The target is a fimbrial subunit from Klebsiella pneumoniae: MADLKAYTFGAAKNFSFSLADCPTAEEGGNSIARVTFGGVSDTANSDYFKNQATDEPATGVAVALFDEAGNVMKNNEEGSDVDISSGAATIPFTVKMVKSGDADPTKGTVQTTVTYNVTYH

The starting binder is an antibody Fv: VH: QVQLVQSGAEVKKPGASVKVSCKASGYTFTDYLMHWVRQAPGQGLEWMGRIFPIIGGTKYAPRLQDRVTMTRDTSTSTVYMELSSLRSEDTAVYYCARQEISNGGGLDYWGQGTTVTVSS VL: DVVMTQSPLSLPVTLGQPASISCKSSQSLVYSDGKKRLNWFQQRPGQSPRRLIYEASKRDSGVPDRFSGSGSGTDFTLKISRVEAEDVGVYYCMQALKLPFTFGQGTRLEIK

Co-folded model of the target and the binder:
């Protein structure tokens, strides 16, 4: 489970998952992994996650997740195929605080909790 | 109106380096990714890499990763691509291209191109 | 890497006649939201590429309605209903699902 703490509007961070010690495709293992993030969707834009901060929360702000190719990781939707046929992979993501709806963002805390799941195929 | 304006043509000798700039205007620079694509004379398009301007994060084509560096200056809304240890096969037109990210879309606006000629 | 294969590579066309360009990918370009990460570009002689089509079938602003895109999965088509003189150039498909972004070889459209 990942928690995202309060940051300035527009701020971004990277993180990665590392998959290791999977059976290779030649050993009968899976060739593909996909990552799904789960959380609370932003009310104004369901592509993003809601700011869940309760202590001096920023308003007009949501949290976006992107894969390395710039695809938005939407709530409860599988990401792109990741090749794990070699038995390992590193899967990088970018988290960014973005505008939510029409109102100008306000200063404040930003926090969202997301879960993740990796499926193998 | 979105514009990507690149620096002028360059003539270089083998073994030298070149640094091409791409100045963005008409949009929030840090909200979009920037890619570099090159085209050798009479040839198709080759993706070189991309930069995520808000954090400076880069990803390069494996064939070029030893020689290419991409940077940005958020105060001037400019990205740079530097290619070192130039060879004659690096002769090409170099383009910057913006990536629309709301739909995971492709390269929606392109710079005018910068011709780099590598000759002995 | 995702391999993009265009056909034909050379396409001579009589003015006013239709043209069709095929693009095939080595793997599905459909993202989890159901949208296709397939783009078509036009490069007129001496110019930068211009995006014509995104999401396989959506025209960019200012692109004439004689251009249309179709397809799903791995098999995509760009059609020009009536070729005009200004359509001369090279057409590229590109996948935008995974890095590295990869292009088809290009299709050179010429008026015969």
């Amino acid at each position: 489970m990942a928690d995202l703490k309060a940051y300035t509007f527009g701020a971004a961070k990277n993180f990665s998952f590392s998959l290791a010690d999977c059976p290779t495709a030649e050993e009968g293992g899976n060739s593909i992994a996909r990552v799904t993030f789960g959380g609370v969707s932003d009310t104004a834009n369901s592509d993003y996650f809601k700011n869940q901060a309760t202590d001096e929360p920023a308003t007009g702000v949501a949290v976006a997740l992107f894969d390395e190719a710039g695809n938005v990781m939407k709530n409860n939707e599988e990401g792109s195929d990741v090749d794990i046929s070699s038995g390992a992979a590193t899967i990088p993501f970018t988290v960014k605080m973005v505008k939510s709806g029409d109102a100008d963002p306000t200063k404040g805390t930003v926090q969202t909790t997301v879960t993740y799941n990796v499926t193998y195929h | 109106q979105v514009q990507l304006v690149q620096s002028g043509a360059e003539v270089k000798k083998p073994g030298a380096s070149v640094k091409v700039s791409c100045k963005a205007s008409g949009y929030t620079f840090t909200d979009y990714l920037m890619h570099w694509v090159r085209q050798a004379p009479g040839q198709g398009l080759e993706w070189m890499g991309r930069i995520f301007p808000i954090i400076g994060g880069t990803k390069y084509a494996p064939r070029l990763q030893d020689r290419v560096t991409m940077t940005r200056d958020t105060s001037t809304s400019t990205v740079y691509m530097e290619l070192s240890s130039l060879r004659s096969e690096d002769t090409a037109v170099y383009y910057c291209a913006r990536q629309e990210i709301s739909n995971g879309g492709g390269l929606d606006y392109w710079g005018q191109g910068t011709t780099v000629t590598v000759s002995s | 890497d995702v391999v993009m294969t265009q056909s034909p590579l050379s396409l001579p066309v009589t003015l006013g006649q239709p043209a069709s360009i095929s693009c095939k990918s080595s793997q599905s370009l459909v993202y989890s939201d159901g949208k296709k990460r397939l783009n078509w570009f036009q490069q007129r002689p001496g110019q930068s590429p211009r995006r014509l089509i995104y999401e396989a079938s959506k025209r960019d602003s200012g692109v004439p309605d004689r251009f249309s895109g179709s397809g799903s999965g791995t098999d995509f088509t760009l059609k020009i209903s009536r070729v005009e003189a200004e359509d001369v150039g090279v057409y590229y498909c590109m996948q935008a699902l995974k890095l590295p972004f990869t292009f088809g070889q290009g299709t050179r459209l010429e008026i015969k």

The prefixes H: and L: mark the binder's heavy and light chains, and residues without a prefix belong to the target. Numbering runs sequentially along each chain. All structures and outcomes here are computed rather than measured, with effects on binding inferred from models of the complex.

The site combines strand residues, including Ala12, Phe66, Thr94 and Lys96, with loop residues between Glu68 and Asp81. The heavy chain covers the strands and reaches Glu68 and Ala69, while the light chain lies along the loop. Each variant is compared with the parent, the best design so far.

What happens when H:D31Y and L:F101M are made together? H:Asp31, in CDR-H1, forms a salt bridge with Lys96, and L:Phe101, in CDR-L3, grazes Ala69.

Result: The predicted loss of affinity is large, and the parent stays. The variant cannot be placed reliably on the target, so its contacts are unknown, and neither substitution can be blamed alone.

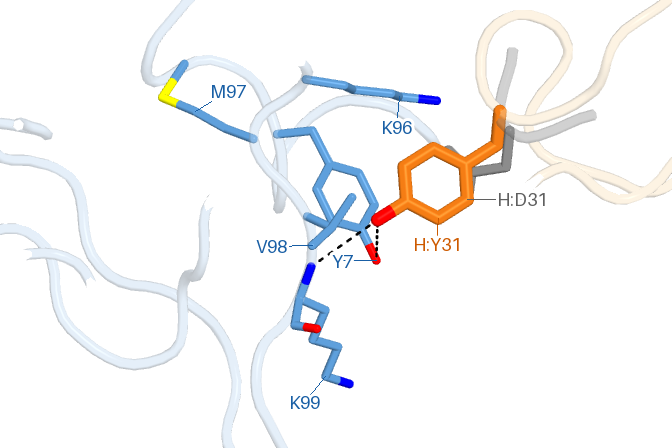
H:D31Y is shown near target Tyr7 and Lys96, with the old side chain gray, the new one orange and target residues blue. Here and below, any dashes link polar atoms that lie close in one sampled model; a bond that most other predictions lack is treated as absent in the text.

How does the conservative substitution L:L97V fare? L:Leu97, in CDR-L3, hydrogen bonds to Asn71 through its backbone.

Result: Valine is expected to reduce affinity and is not kept. No dependable model of the complex emerges. Valine has the same backbone groups, so its shorter, β-branched side chain may instead change how the loop sits.

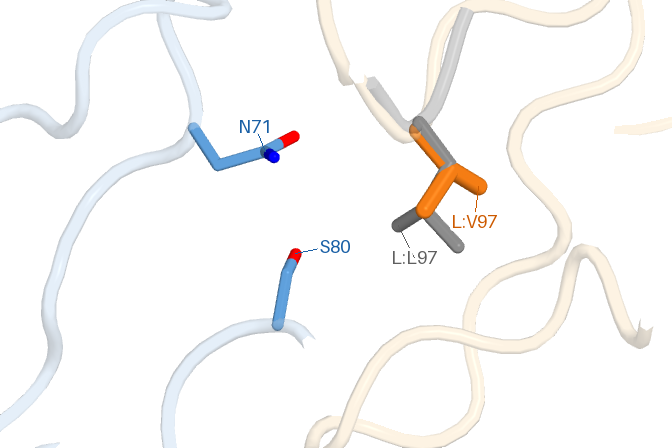
L:L97V is shown with target Asn71 and Ser80.

What does L:Y31Q do? In CDR-L1, L:Tyr31 rests against Asn71 and Gly79 and hydrogen bonds to the backbone of Val72.

Result: There is a predicted loss, so tyrosine remains. The variant's position on the target is uncertain. Glutamine can form hydrogen bonds, but it probably cannot replace a broad ring lying against the target loop.

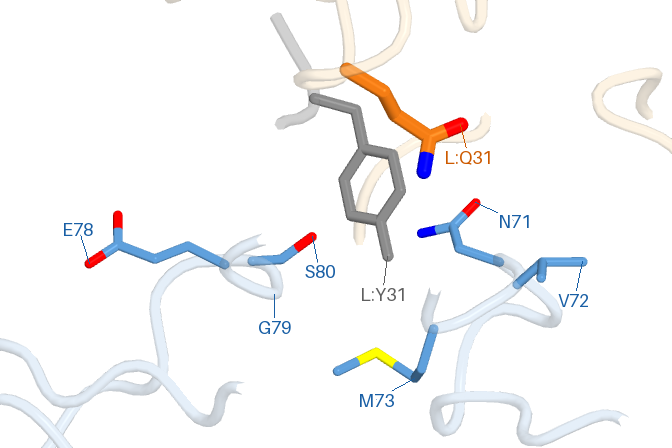
L:Y31Q is shown among target Asn71, Val72, Gly79 and Ser80.

What follows from H:S102P in CDR-H3, where the serine only brushes Val72?

Result: Proline is expected to enhance affinity, and this variant becomes the parent. The ring sits against Tyr48 and Val72. Elsewhere H:Ile55 reaches Asn14, while L:Ser32 stops packing against Glu78 and L:Asp33 loses its packing and salt bridge with Lys74. Added nonpolar contact could contribute, as could a change in the loop's preferred shape once serine is gone.

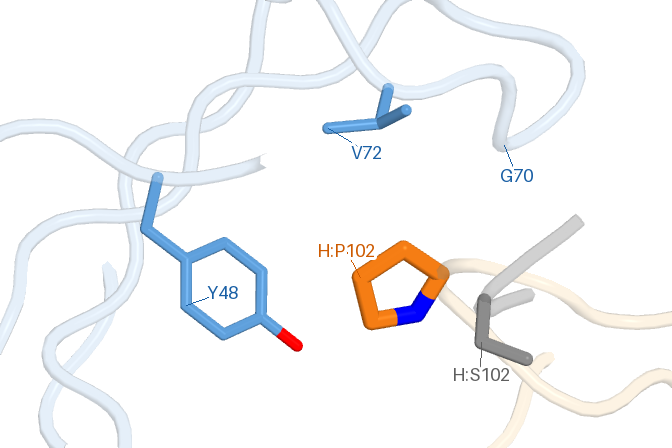
H:S102P is shown beside target Tyr48, Gly70 and Val72.

What is the effect of H:D31Q, which removes the charge that H:Asp31 pairs with Lys96?

Result: Predicted affinity is about the same, and the parent keeps its aspartate. Glutamine makes only faint contact with Lys96, while H:Asn103 settles against Asn71 and H:Pro102 leaves Tyr48. The salt bridge seems dispensable, perhaps because water competes for both charges. Its removal alone is therefore unlikely to explain the first variant.

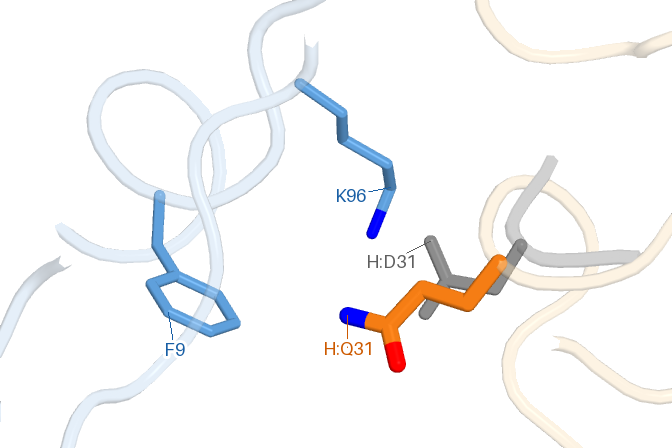
H:D31Q is shown with target Phe9 and Lys96.

How do H:N103A and L:K98Y act together? In the parent, H:Asn103 of CDR-H3 just reaches Gly70, and L:Lys98 of CDR-L3 skims Ala69 and Asp81.

Result: The pair brings a predicted gain, and both substitutions are carried forward. H:Ala103 lies against Gly70, their backbones joined by a hydrogen bond. L:Tyr98 covers Ser80 and Asp81 and hydrogen bonds to the Asp81 backbone. H:Ile54 also gains contact with Ala11, and L:Tyr31 with Ser80. A rigid ring plausibly fits this stretch better than a flexible lysine, although neither substitution is tested alone.

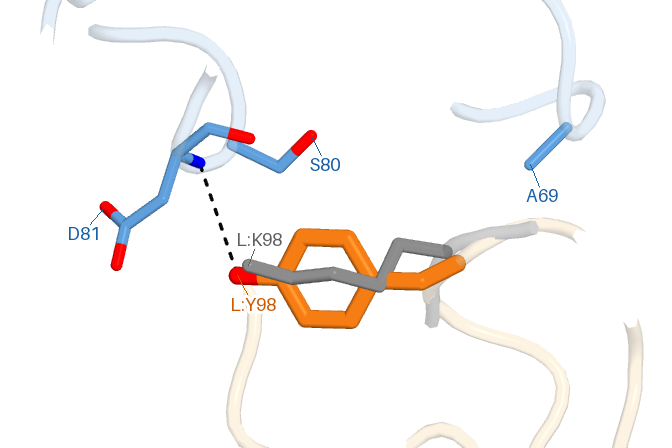
L:K98Y is shown near target Ala69, Ser80 and Asp81.

What happens when H:P102G removes the ring that touches Tyr48 and Val72?

Result: Little change in affinity is expected, and the parent is retained. Glycine gives up the packing but forms a backbone-to-backbone hydrogen bond with Gly70, which may compensate. Proline and glycine both suit turns, so loop geometry may matter more here than nonpolar bulk.

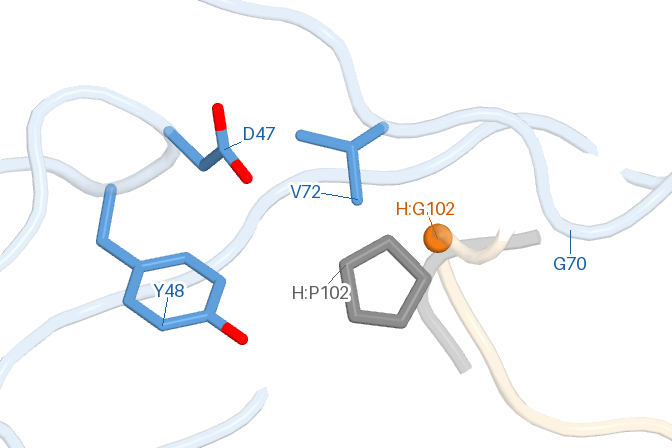
H:P102G is shown with target Tyr48, Gly70 and Val72.

What does H:A103K do at the neighboring position, where alanine lies against Gly70 and bonds to its backbone?

Result: The substitution is predicted to be roughly neutral, and alanine stays. Lysine finds no lasting partner on the target. The alanine's contacts thus appear to be worth little, which suggests, without proving it, that L:Tyr98 supplies much of the earlier gain.

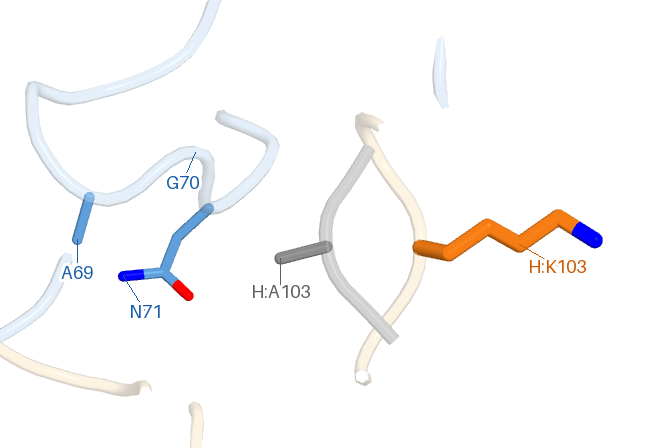
H:A103K is shown near target Ala69, Gly70 and Asn71.

How does a variant with H:I54Y, L:D33K and L:F101I compare? H:Ile54 of CDR-H2 sits against Ala11 and Ala12, L:Asp33 of CDR-L1 contacts Lys74 in this parent, and L:Phe101 lightly touches Ala69.

Result: This combination is expected to reduce affinity greatly and is dropped. The modelling gives no trustworthy arrangement of the complex. Tyrosine may crowd the alanines, lysine may repel Lys74, and replacing L:Phe101 may disturb packing within the Fv. Both variants that alter L:Phe101 fare very poorly, but each carries other substitutions.

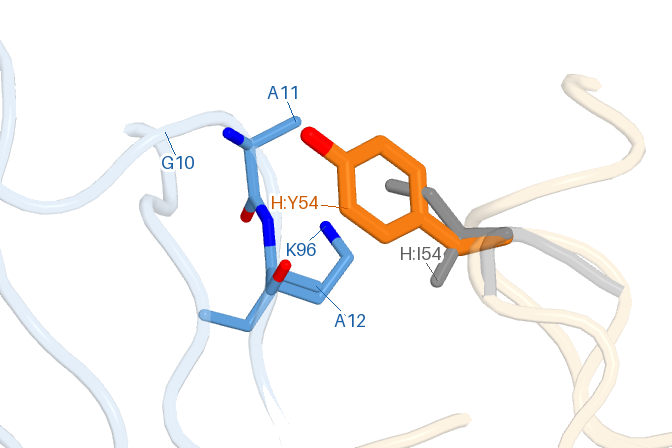
H:I54Y, laid onto the parent's pose, is shown with target Gly10, Ala11, Ala12 and Lys96.

What comes of combining H:G57D, H:P102G and L:R37L? H:Gly57 of CDR-H2 scarcely reaches Asn14, H:Pro102 leans on Tyr48 and Val72, and L:Arg37 of CDR-L1 hydrogen bonds to Asn71.

Result: A predicted gain makes this variant the new parent. H:Asp57 rests against Asn14 and hydrogen bonds to it, and H:Gly102 again bonds to the Gly70 backbone. L:Leu37 hardly contacts Asn71, and L:Tyr31 loses its packing against Val72. Since H:P102G alone is about neutral, the gain probably involves one or both of the other substitutions. A carboxylate is a natural partner for the Asn14 amide, but its contribution is not isolated.

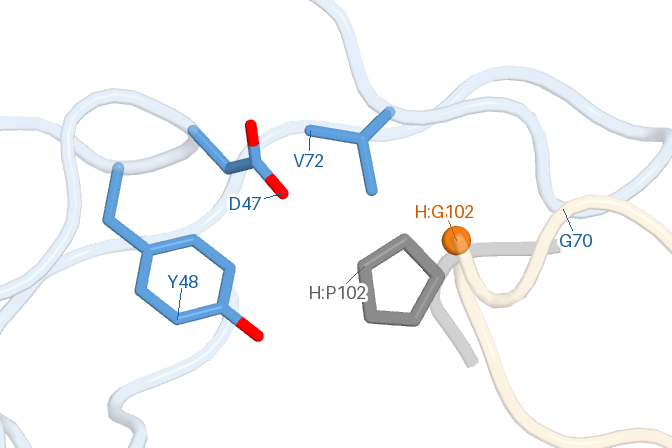
H:P102G is shown in this variant with target Asp47, Tyr48, Gly70 and Val72.

What is the effect of H:L33Q in CDR-H1, where leucine makes marginal contact with Gly70?

Result: Affinity is expected to fall, so leucine is kept. Glutamine only grazes Glu68, and H:Phe52 loses contact with Phe66. The leucine may act indirectly, as a hydrophobic support for the binder residues that meet the target.

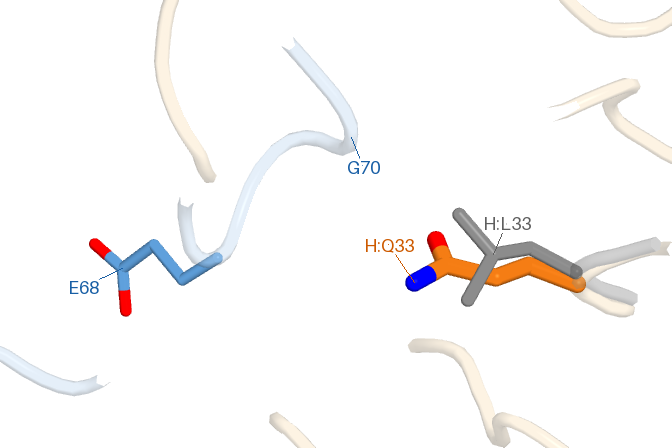
H:L33Q is shown with target Glu68 and Gly70.

How do H:D31Y, L:D33R and L:Y98S fare together? In this parent H:Asp31 forms a salt bridge with Lys96, L:Asp33 forms one with Lys74, and L:Tyr98 covers Ser80 and Asp81 while bonding to the latter's backbone.

Result: The outcome is a large predicted loss, and none of them is adopted. H:Tyr31 lies against Lys96, L:Arg33 contacts Glu77 instead of Lys74, and L:Ser98 merely brushes Ala69. L:Ser32 trades its hydrogen bond to the Glu78 backbone for one to Glu77, H:Phe52 reaches Ala12, and the L:Ala96 backbone bonds to Asn71. These additions apparently cannot offset the lost charge pairing and L:Tyr98 contacts, though each substitution's share is unknown.

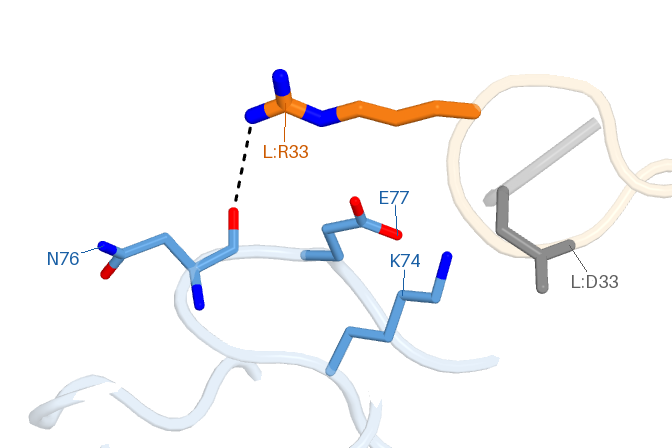
L:D33R is shown near target Lys74, Asn76 and Glu77.

What does L:L97Y do, placing an aromatic ring on the residue whose backbone bonds to Asn71?

Result: Tyrosine is expected to reduce affinity, and the parent stands. The backbone bond survives and the new ring reaches Ser80, but L:Tyr98 loses its own contact there. The adjacent tyrosines may compete for the same patch.

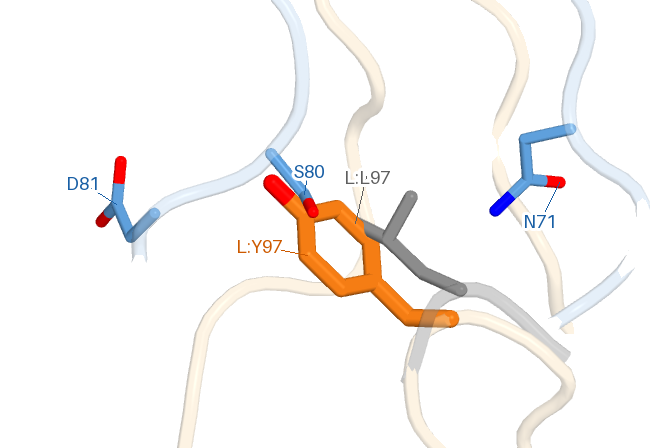
L:L97Y is shown with target Asn71, Ser80 and Asp81.

What happens with L:S32I and L:L97I? L:Ser32 of CDR-L1 hydrogen bonds to the Glu78 backbone, and the L:Leu97 backbone bonds to Asn71.

Result: The pair gives a predicted loss and is set aside. Both hydrogen bonds disappear, as L:Ile32 lies against Glu78 and Gly79 and L:Ile97 only skims Ala69 and Asn71. L:Tyr31 shifts from Gly79 and Ser80 to Val72 and bonds to Asp67, the L:Ala96 backbone picks up Asn71, and H:Phe52 leaves Phe66. The light chain seems to sit less favorably on the loop. A cost of β-branching at L:97 would agree with the valine variant, but either substitution could be responsible.

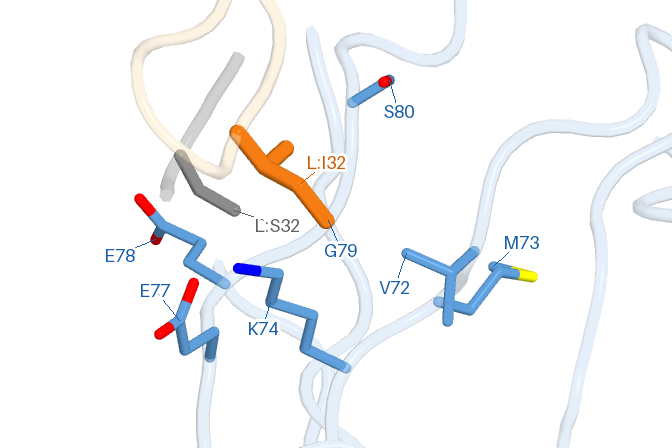
L:S32I is shown among target Lys74, Glu77, Glu78 and Gly79.

The best design overall carries H:G57D, H:S102G, H:N103A, L:R37L and L:K98Y. It has a confidently modelled interface and a large predicted gain in affinity over the start.

Its sequence is: VH: QVQLVQSGAEVKKPGASVKVSCKASGYTFTDYLMHWVRQAPGQGLEWMGRIFPIIGDTKYAPRLQDRVTMTRDTSTSTVYMELSSLRSEDTAVYYCARQEIGAGGGLDYWGQGTTVTVSS VL: DVVMTQSPLSLPVTLGQPASISCKSSQSLVYSDGKKLLNWFQQRPGQSPRRLIYEASKRDSGVPDRFSGSGSGTDFTLKISRVEAEDVGVYYCMQALYLPFTFGQGTRLEIK

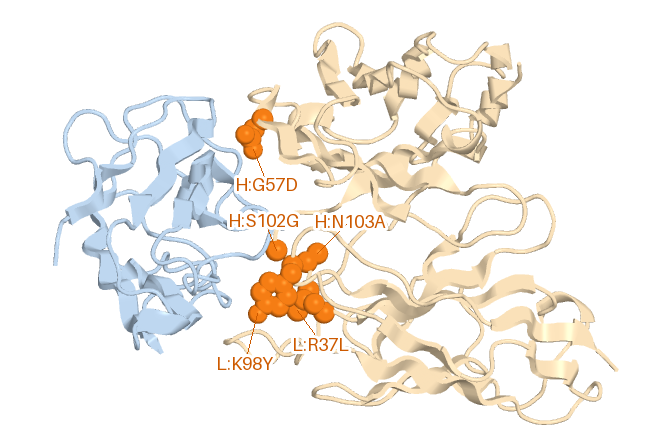
The final complex is shown with the target pale blue, the binder pale orange and the side chains that differ from the start as orange spheres.

On the strand side of this site, the predictions favor hydrophobic side chains: H:Phe52 against Phe66, Thr94 and Lys96, H:Ile101 against Phe66, and H:Ile54 and H:Ile55 by Ala12, with H:Leu33 as a likely support. A hydrogen-bonding partner for Asn14, such as H:Asp57, appears useful.

Along the loop, they favor tyrosines at L:31 and L:98, leucine at L:97 and probably an acidic residue at L:33 facing Lys74. Much of the modelled recognition is of target backbone, through hydrogen bonds from both tyrosines, H:Arg50, H:Gln99, H:Gly102 and L:Ser32. Proline or glycine suits H:102, while H:103 accepts alanine or lysine and H:31 accepts aspartate or glutamine.

The predictions argue against glutamine at L:31 or H:33 and against valine or tyrosine at L:97. Combined variants also suggest caution, with less certainty, about a positive charge at L:33, tyrosine at H:31 or H:54, isoleucine at L:32 or L:97, serine at L:98, and replacing L:Phe101.